# Mutating a minibinder against a bacterial peptidyl-prolyl cis-trans isomerase

The target is a bacterial peptidyl-prolyl cis-trans isomerase.

Target sequence: MQELQVEKTQHGQGVQAEKGKMVRVHYVGMLQDGTKFDSSRDRGEPIEFPLGVGYVIPGWDQGIAQLRVGDHARLTIPPHLGYGAGGVPGAIPPNATLIFDVELVDVR

Starting binder sequence: MKYSALATVSLNKEKMRYTAVLKFYEAEGNGKPIKTATAEIPAKSDEFERDLADEVALKAVKKMEKELAKEGITVDVPDYIKFL

Predicted structure:
Amino acid sequence: MQELQVEKTQHGQGVQAEKGKMVRVHYVGMLQDGTKFDSSRDRGEPIEFPLGVGYVIPGWDQGIAQLRVGDHARLTIPPHLGYGAGGVPGAIPPNATLIFDVELVDVR
Amino acid sequence: MKYSALATVSLNKEKMRYTAVLKFYEAEGNGKPIKTATAEIPAKSDEFERDLADEVALKAVKKMEKELAKEGITVDVPDYIKFL
Repeated sequence: MQELQVEKTQHGQGVQAEKGKMVRVHYVGMLQDGTKFDSSRDRGEPIEFPLGVGYVIPGWDQGIAQLRVGDHARLTIPPHLGYGAGGVPGAIPPNATLIFDVELVDVR
Repeated sequence: MKYSALATVSLNKEKMRYTAVLKFYEAEGNGKPIKTATAEIPAKSDEFERDLADEVALKAVKKMEKELAKEGITVDVPDYIKFL
């Protein structure tokens, strides 16, 4: 069973993310081979959502909760914390490990 | 032919809008969506309201179904949808 990996690549000094708070996150989502499947940076706008309540994939809820505002991190998300055996056919293969480069922009 | 869709839904507090972005794929495709639909609705406050998030997601679904129909593709998009 693979584990979630959270590697901070840039350290912020802002507010700690917490379950139940709103977070704003920039991200680039990739497969292990580097193929990009989604990015908020391509849209020019971070996404904002409630953390820790199952609104996003479990790897995000668990990984982003470890960050503070200003952090950049790479999340390596095993399939069971992402899209599992089903994947997203045509975009994310079955049993894919997902790589997300994330930036925690804000917590409120 | 089998399809899939990947969706994100976000509140933008500064613009007071919920936005849904929906990407639609052919399962045997090349990893690029064959169509992308975006929908927005007004937010009523800076608090996250799941009913409004569901509403904008449904609006994006209906927009996608309309766009796919123009290309001869008739599907119930919710059967294929996954969320970030």

All structures and binding effects here are predicted by computation, not measured in a laboratory.

## 1. N12E and A27G

What do N12E and A27G do to binding?

They are predicted to weaken it, so the starting design remains the parent. Binder Asn12 hydrogen-bonds to target Glu45, whereas Glu12 puts a negative charge beside that acid. In a binder loop, Gly27 keeps the backbone hydrogen bond to target Gly90 but loses alanine's contact with Pro89. Repulsion and lost packing are both plausible causes, and this step cannot separate them.

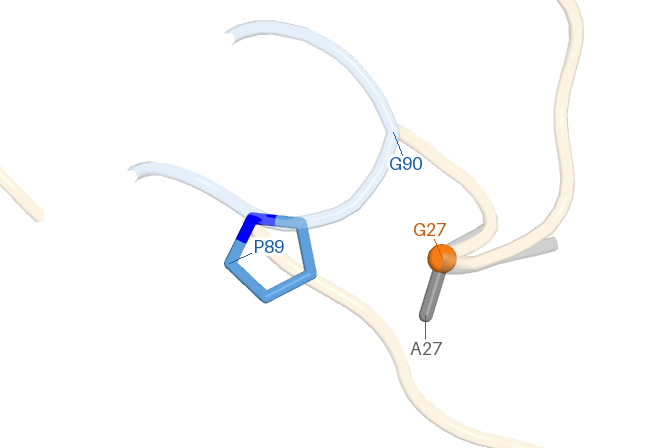
A27G beside target Pro89 and Gly90, with the old side chain in gray, the new in orange and target residues in blue. Here and below, any dashes link polar atoms that lie close in one sampled model; the description keeps to bonds found in a majority of the models.

## 2. S4W and G31S

What happens to binding if we go with S4W and G31S?

Predicted binding gets much weaker, and both are dropped. Ser4, on the binder's first strand, lies against target Val88 and Pro89 and hydrogen-bonds to the Pro89 backbone. Trp4 retains only the Pro89 packing. Binder Ser31 gains contacts with target Ala91, so tryptophan's bulk is the likelier culprit, though neither mutation is isolated.

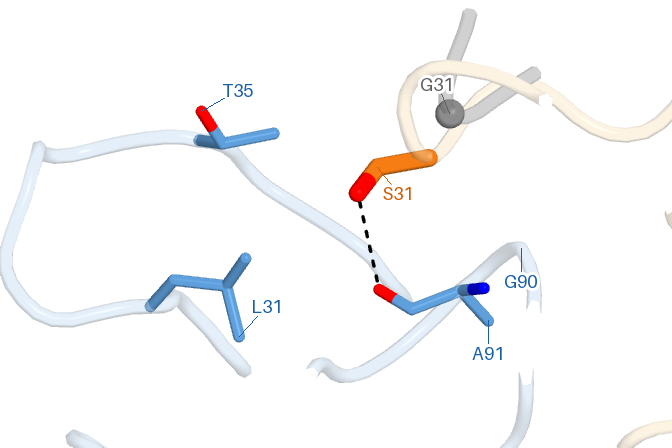
G31S with target Leu31, Thr35, Gly90 and Ala91.

## 3. S4L

How is S4L expected to bind relative to the parent?

Binding is likely to be greatly impaired, and the parent stays. Leu4 cannot be placed reliably in the model, so its contacts cannot be compared with serine's. This lone mutation suggests there is little room beside target Val88 and Pro89, even for a hydrophobic side chain.

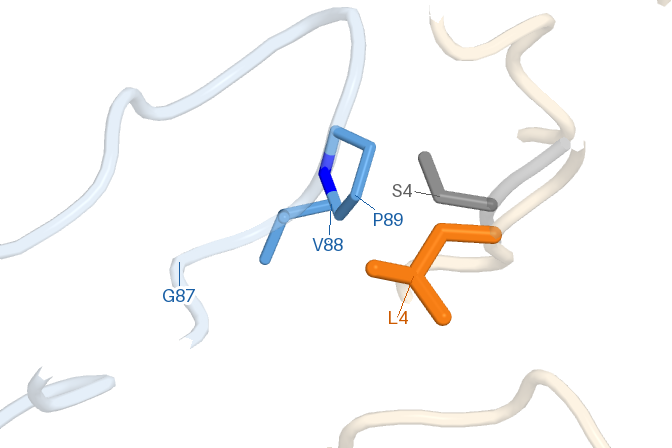
S4L with target Gly87, Val88 and Pro89.

## 4. K13S

What does K13S do to binding?

It strengthens predicted binding and joins the parent. Lys13, in a binder loop, rests against target Arg108, bringing positive charges together. Ser13 keeps the backbone hydrogen bond to target Glu48 and adds side-chain bonds to Glu48 and Arg24. The gain probably comes from trading repulsion for short polar contacts.

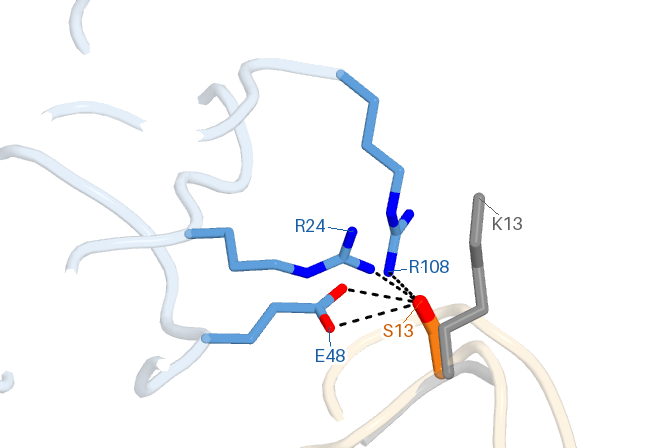
K13S with target Arg24, Glu48 and Arg108.

## 5. E49Y

What happens to binding with E49Y?

It is roughly unchanged in the prediction, and the mutation is not kept. Neither glutamate nor tyrosine at this binder loop position makes a lasting contact with the target, which may explain the indifference.

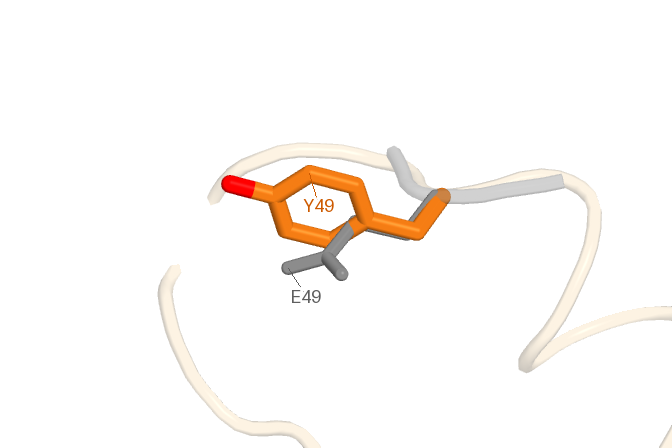
E49Y, with no target residue near enough to draw.

## 6. S4E and E26I

What outcome is expected for S4E and E26I relative to the parent?

Binding is likely to be much weaker, so neither is retained. Binder Glu4 still touches target Val88 and Pro89 but lacks serine's hydrogen bond. Binder residue 26 only grazes that target loop before and after. Suspicion again falls on a larger side chain at position 4, although E26I may contribute.

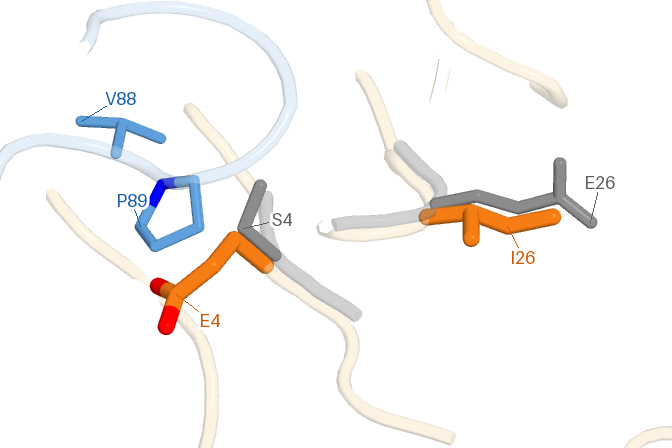
S4E and E26I with target Val88 and Pro89.

## 7. L6F

What does L6F do to binding?

Predicted binding holds steady, and leucine stays. On the binder's first strand, Leu6 nestles against target Tyr83 and Val88. Phe6 also reaches target Phe37 and Asp38, while binder Leu84 loses its packing against target Ile57. The ring appears to fit, but its wider reach brings no net benefit.

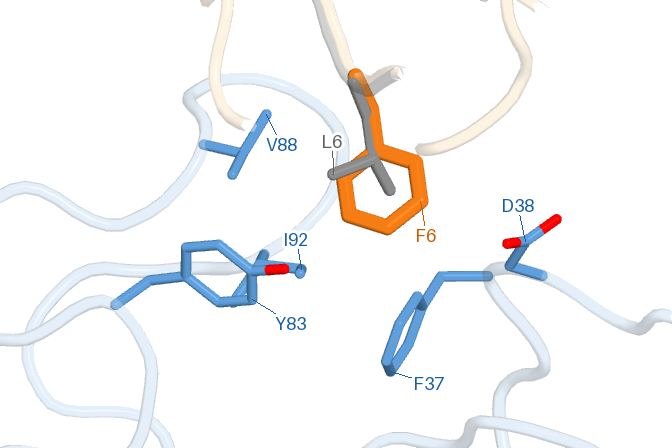
L6F with target Phe37, Asp38, Tyr83, Val88 and Ile92.

## 8. L84F

What happens to binding if we go with L84F?

Modelled binding gets weaker, so the parent keeps Leu84. This last binder residue occupies a hydrophobic pocket formed by target Tyr27, Ile57, Trp60 and Phe100. Phe84 preserves the backbone hydrogen bond to Ile57 but shifts its packing from Ile57 to target Ile47, which loses contact with binder Thr8. The rigid ring probably suits the pocket's shape less well.

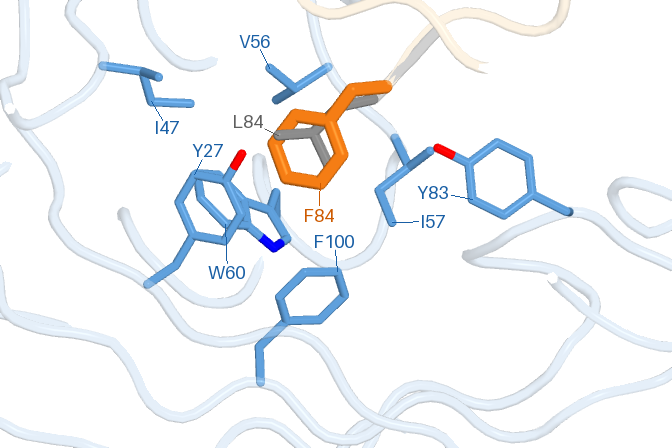
L84F among target residues including Tyr27, Ile47, Ile57, Trp60 and Phe100.

## 9. R50K

How is R50K expected to compare with the parent?

Binding is likely comparable, and the parent is unchanged. Arg50, in the binder's helix, leans on target Tyr55, while Lys50 finds no stable partner. That contact seems to contribute little.

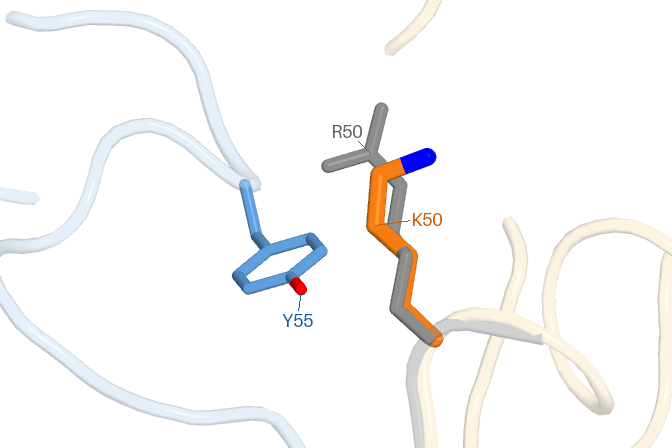
R50K with target Tyr55.

## 10. K23M

What does K23M do to binding?

Nothing notable is predicted, and lysine stays. Lys23, on the binder's second strand, forms a salt bridge with target Asp38 and a hydrogen bond to the Phe37 backbone. Met23 simply rests against Asp38. Lysine's polar contacts may only just repay the cost of stripping water from its charge.

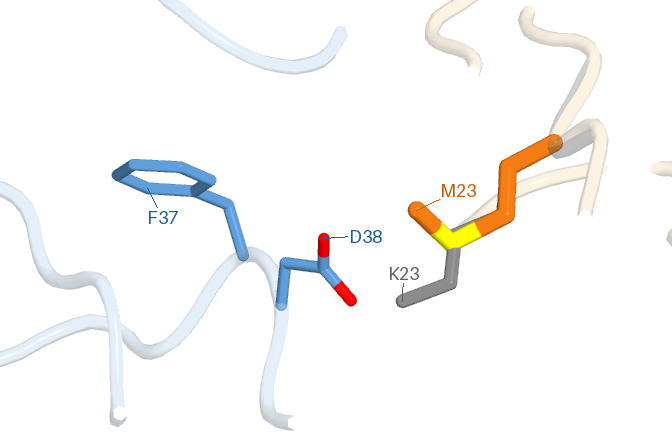
K23M with target Phe37 and Asp38.

## 11. K82H

What happens to binding with K82H?

Computed binding is about the same, so the mutation is left behind. On the binder's fourth strand, both residues lie against target Tyr83 and Val88 and hydrogen-bond to the Gly87 backbone. Histidine apparently does the same job as lysine.

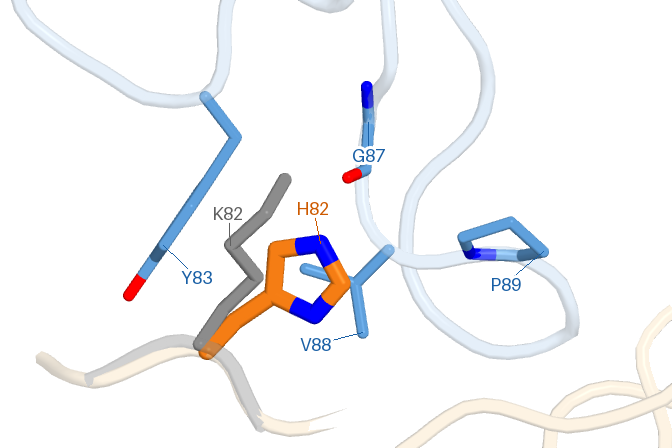
K82H with target Tyr83, Gly87, Val88 and Pro89.

## 12. S10R

What is the expected outcome of S10R relative to the parent?

Binding is likely to be severely impaired, and serine stays. Binder Ser10 sits against target Ile47 and hydrogen-bonds to the Glu48 backbone. Arg10 loses that bond and, while gaining a salt bridge to target Glu45, comes near the positive Arg43. Binder Thr8 also loses contact with target Ile47. The salt bridge seems a poor trade for serine's compact fit.

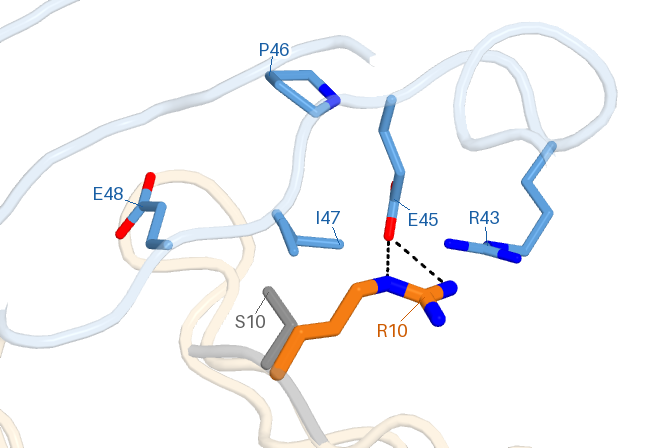
S10R with target Arg43, Glu45, Pro46, Ile47 and Glu48.

## 13. A5S and K82A

What do A5S and K82A do to binding?

Predicted binding holds level, and neither is carried forward. Binder residue 5 only brushes target Val88 in either form. Binder Ala82 still meets target Tyr83 and Val88 but gives up the hydrogen bond to Gly87. That bond looks dispensable, though a new contact between binder Tyr80 and target Pro89 may compensate.

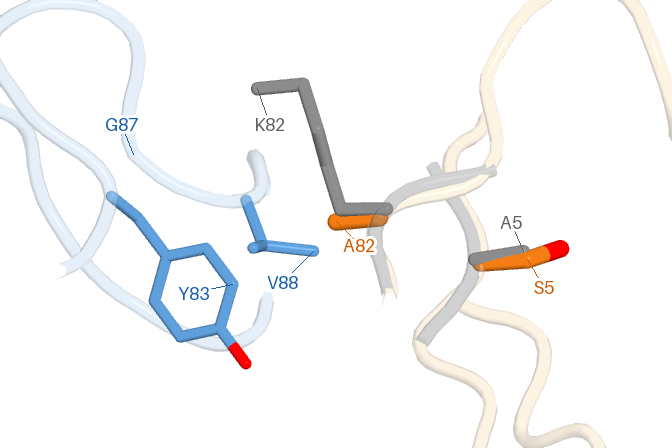
K82A and A5S with target Tyr83, Gly87 and Val88.

## 14. E26Q

What happens to binding if we go with E26Q?

Little changes in the prediction, and the parent stands. Glu26 and Gln26, on the binder's second strand, both merely skim target Pro89 and Gly90, so the charge probably matters little there.

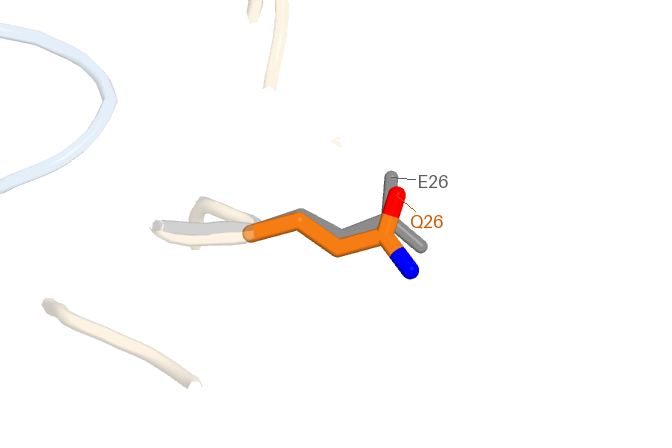
E26Q, with no target residue close enough to show.

## 15. S4G and T8V

How are S4G and T8V expected to compare with the parent?

Binding is likely improved, and both join the parent. Binder Gly4 loses serine's hydrogen bond and hardly contacts target Val88 and Pro89. Binder Val8 keeps threonine's packing against target Ile47 but loses its hydrogen bond to Asp38. Backbone bonds from binder Ala27 and Gly31 to target Gly90 also disappear.

These losses do not explain the gain. Glycine may ease crowding, in line with the poor results for larger residues at position 4, or valine may better suit the nonpolar Ile47. Neither mutation can be credited alone.

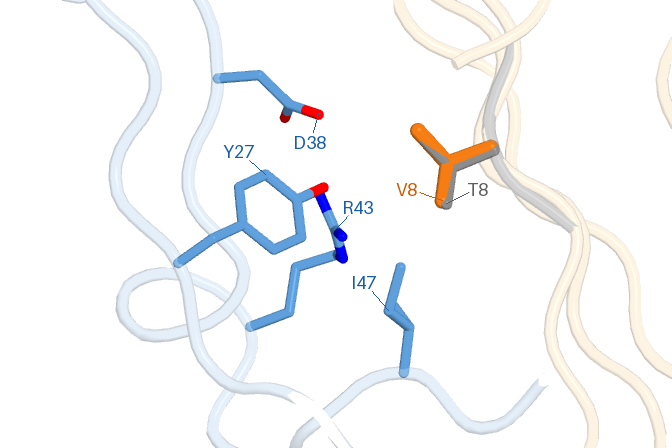
T8V with target Tyr27, Asp38, Arg43 and Ile47.

## 16. L11K and A53V

What do L11K and A53V do to binding?

Modelled binding holds steady, and neither is kept. Binder Lys11 preserves the backbone hydrogen bond with target Glu48 but loses leucine's packing there. In the binder's helix, Val53 settles against target Tyr55, which alanine scarcely reaches. The effects may be small or may cancel.

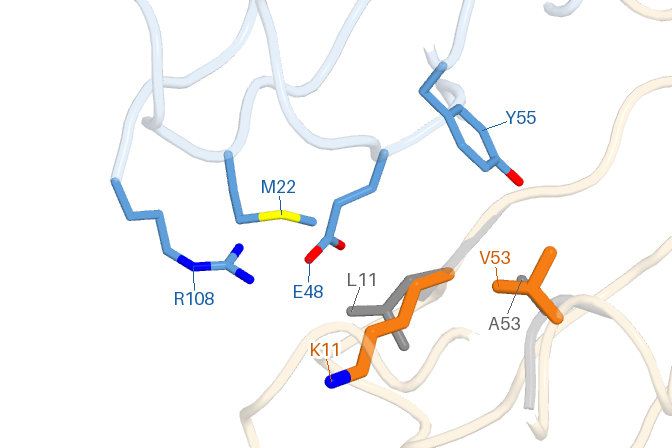
L11K and A53V with target Met22, Glu48, Tyr55 and Arg108.

## The resulting design

The best design carries S4G, T8V and K13S. It is predicted to bind far better than the start, with a confidently modelled interface.

Final sequence: MKYGALAVVSLNSEKMRYTAVLKFYEAEGNGKPIKTATAEIPAKSDEFERDLADEVALKAVKKMEKELAKEGITVDVPDYIKFL

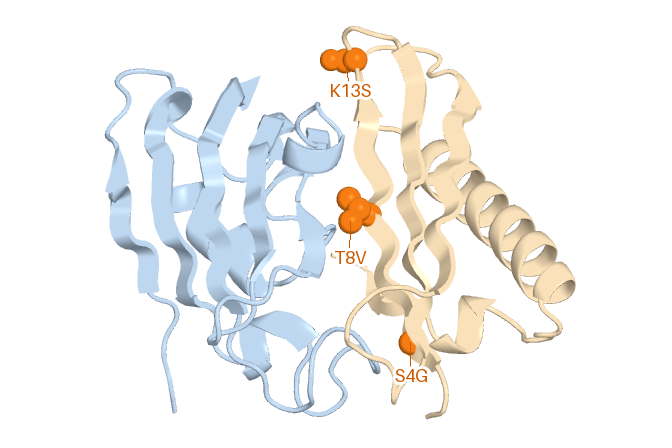
The final complex, with the target pale blue, the binder pale orange and side chains that differ from the start as orange spheres.

## What this target wants from a binder

The predictions favor compact side chains at key points along the binder's first strand and the following loop. These are Gly4 paired with Val8, Ser10 bonded to the backbone of target Glu48, and a neutral, polar Ser13 bonded to that same residue.

For hydrophobic packing, they favor leucine over phenylalanine at binder position 84, in the pocket around target Trp60. Either serves at position 6, against target Tyr83 and Val88. The modelled interface also includes binder Phe48 against target Met22, Phe49, Pro50 and Tyr55, and salt bridges from binder Glu14 to target Arg24 and from binder Lys15 and Arg17 to target Glu45. No step tests those binder residues.

Binder positions 5, 11, 23, 49, 50, 53 and 82 tolerate the mutations tried, and position 26 accepts glutamine. The predictions argue against larger residues at position 4, arginine at 10, a positive charge at 13 beside target Arg108 and, less certainly, a negative charge at 12 beside target Glu45.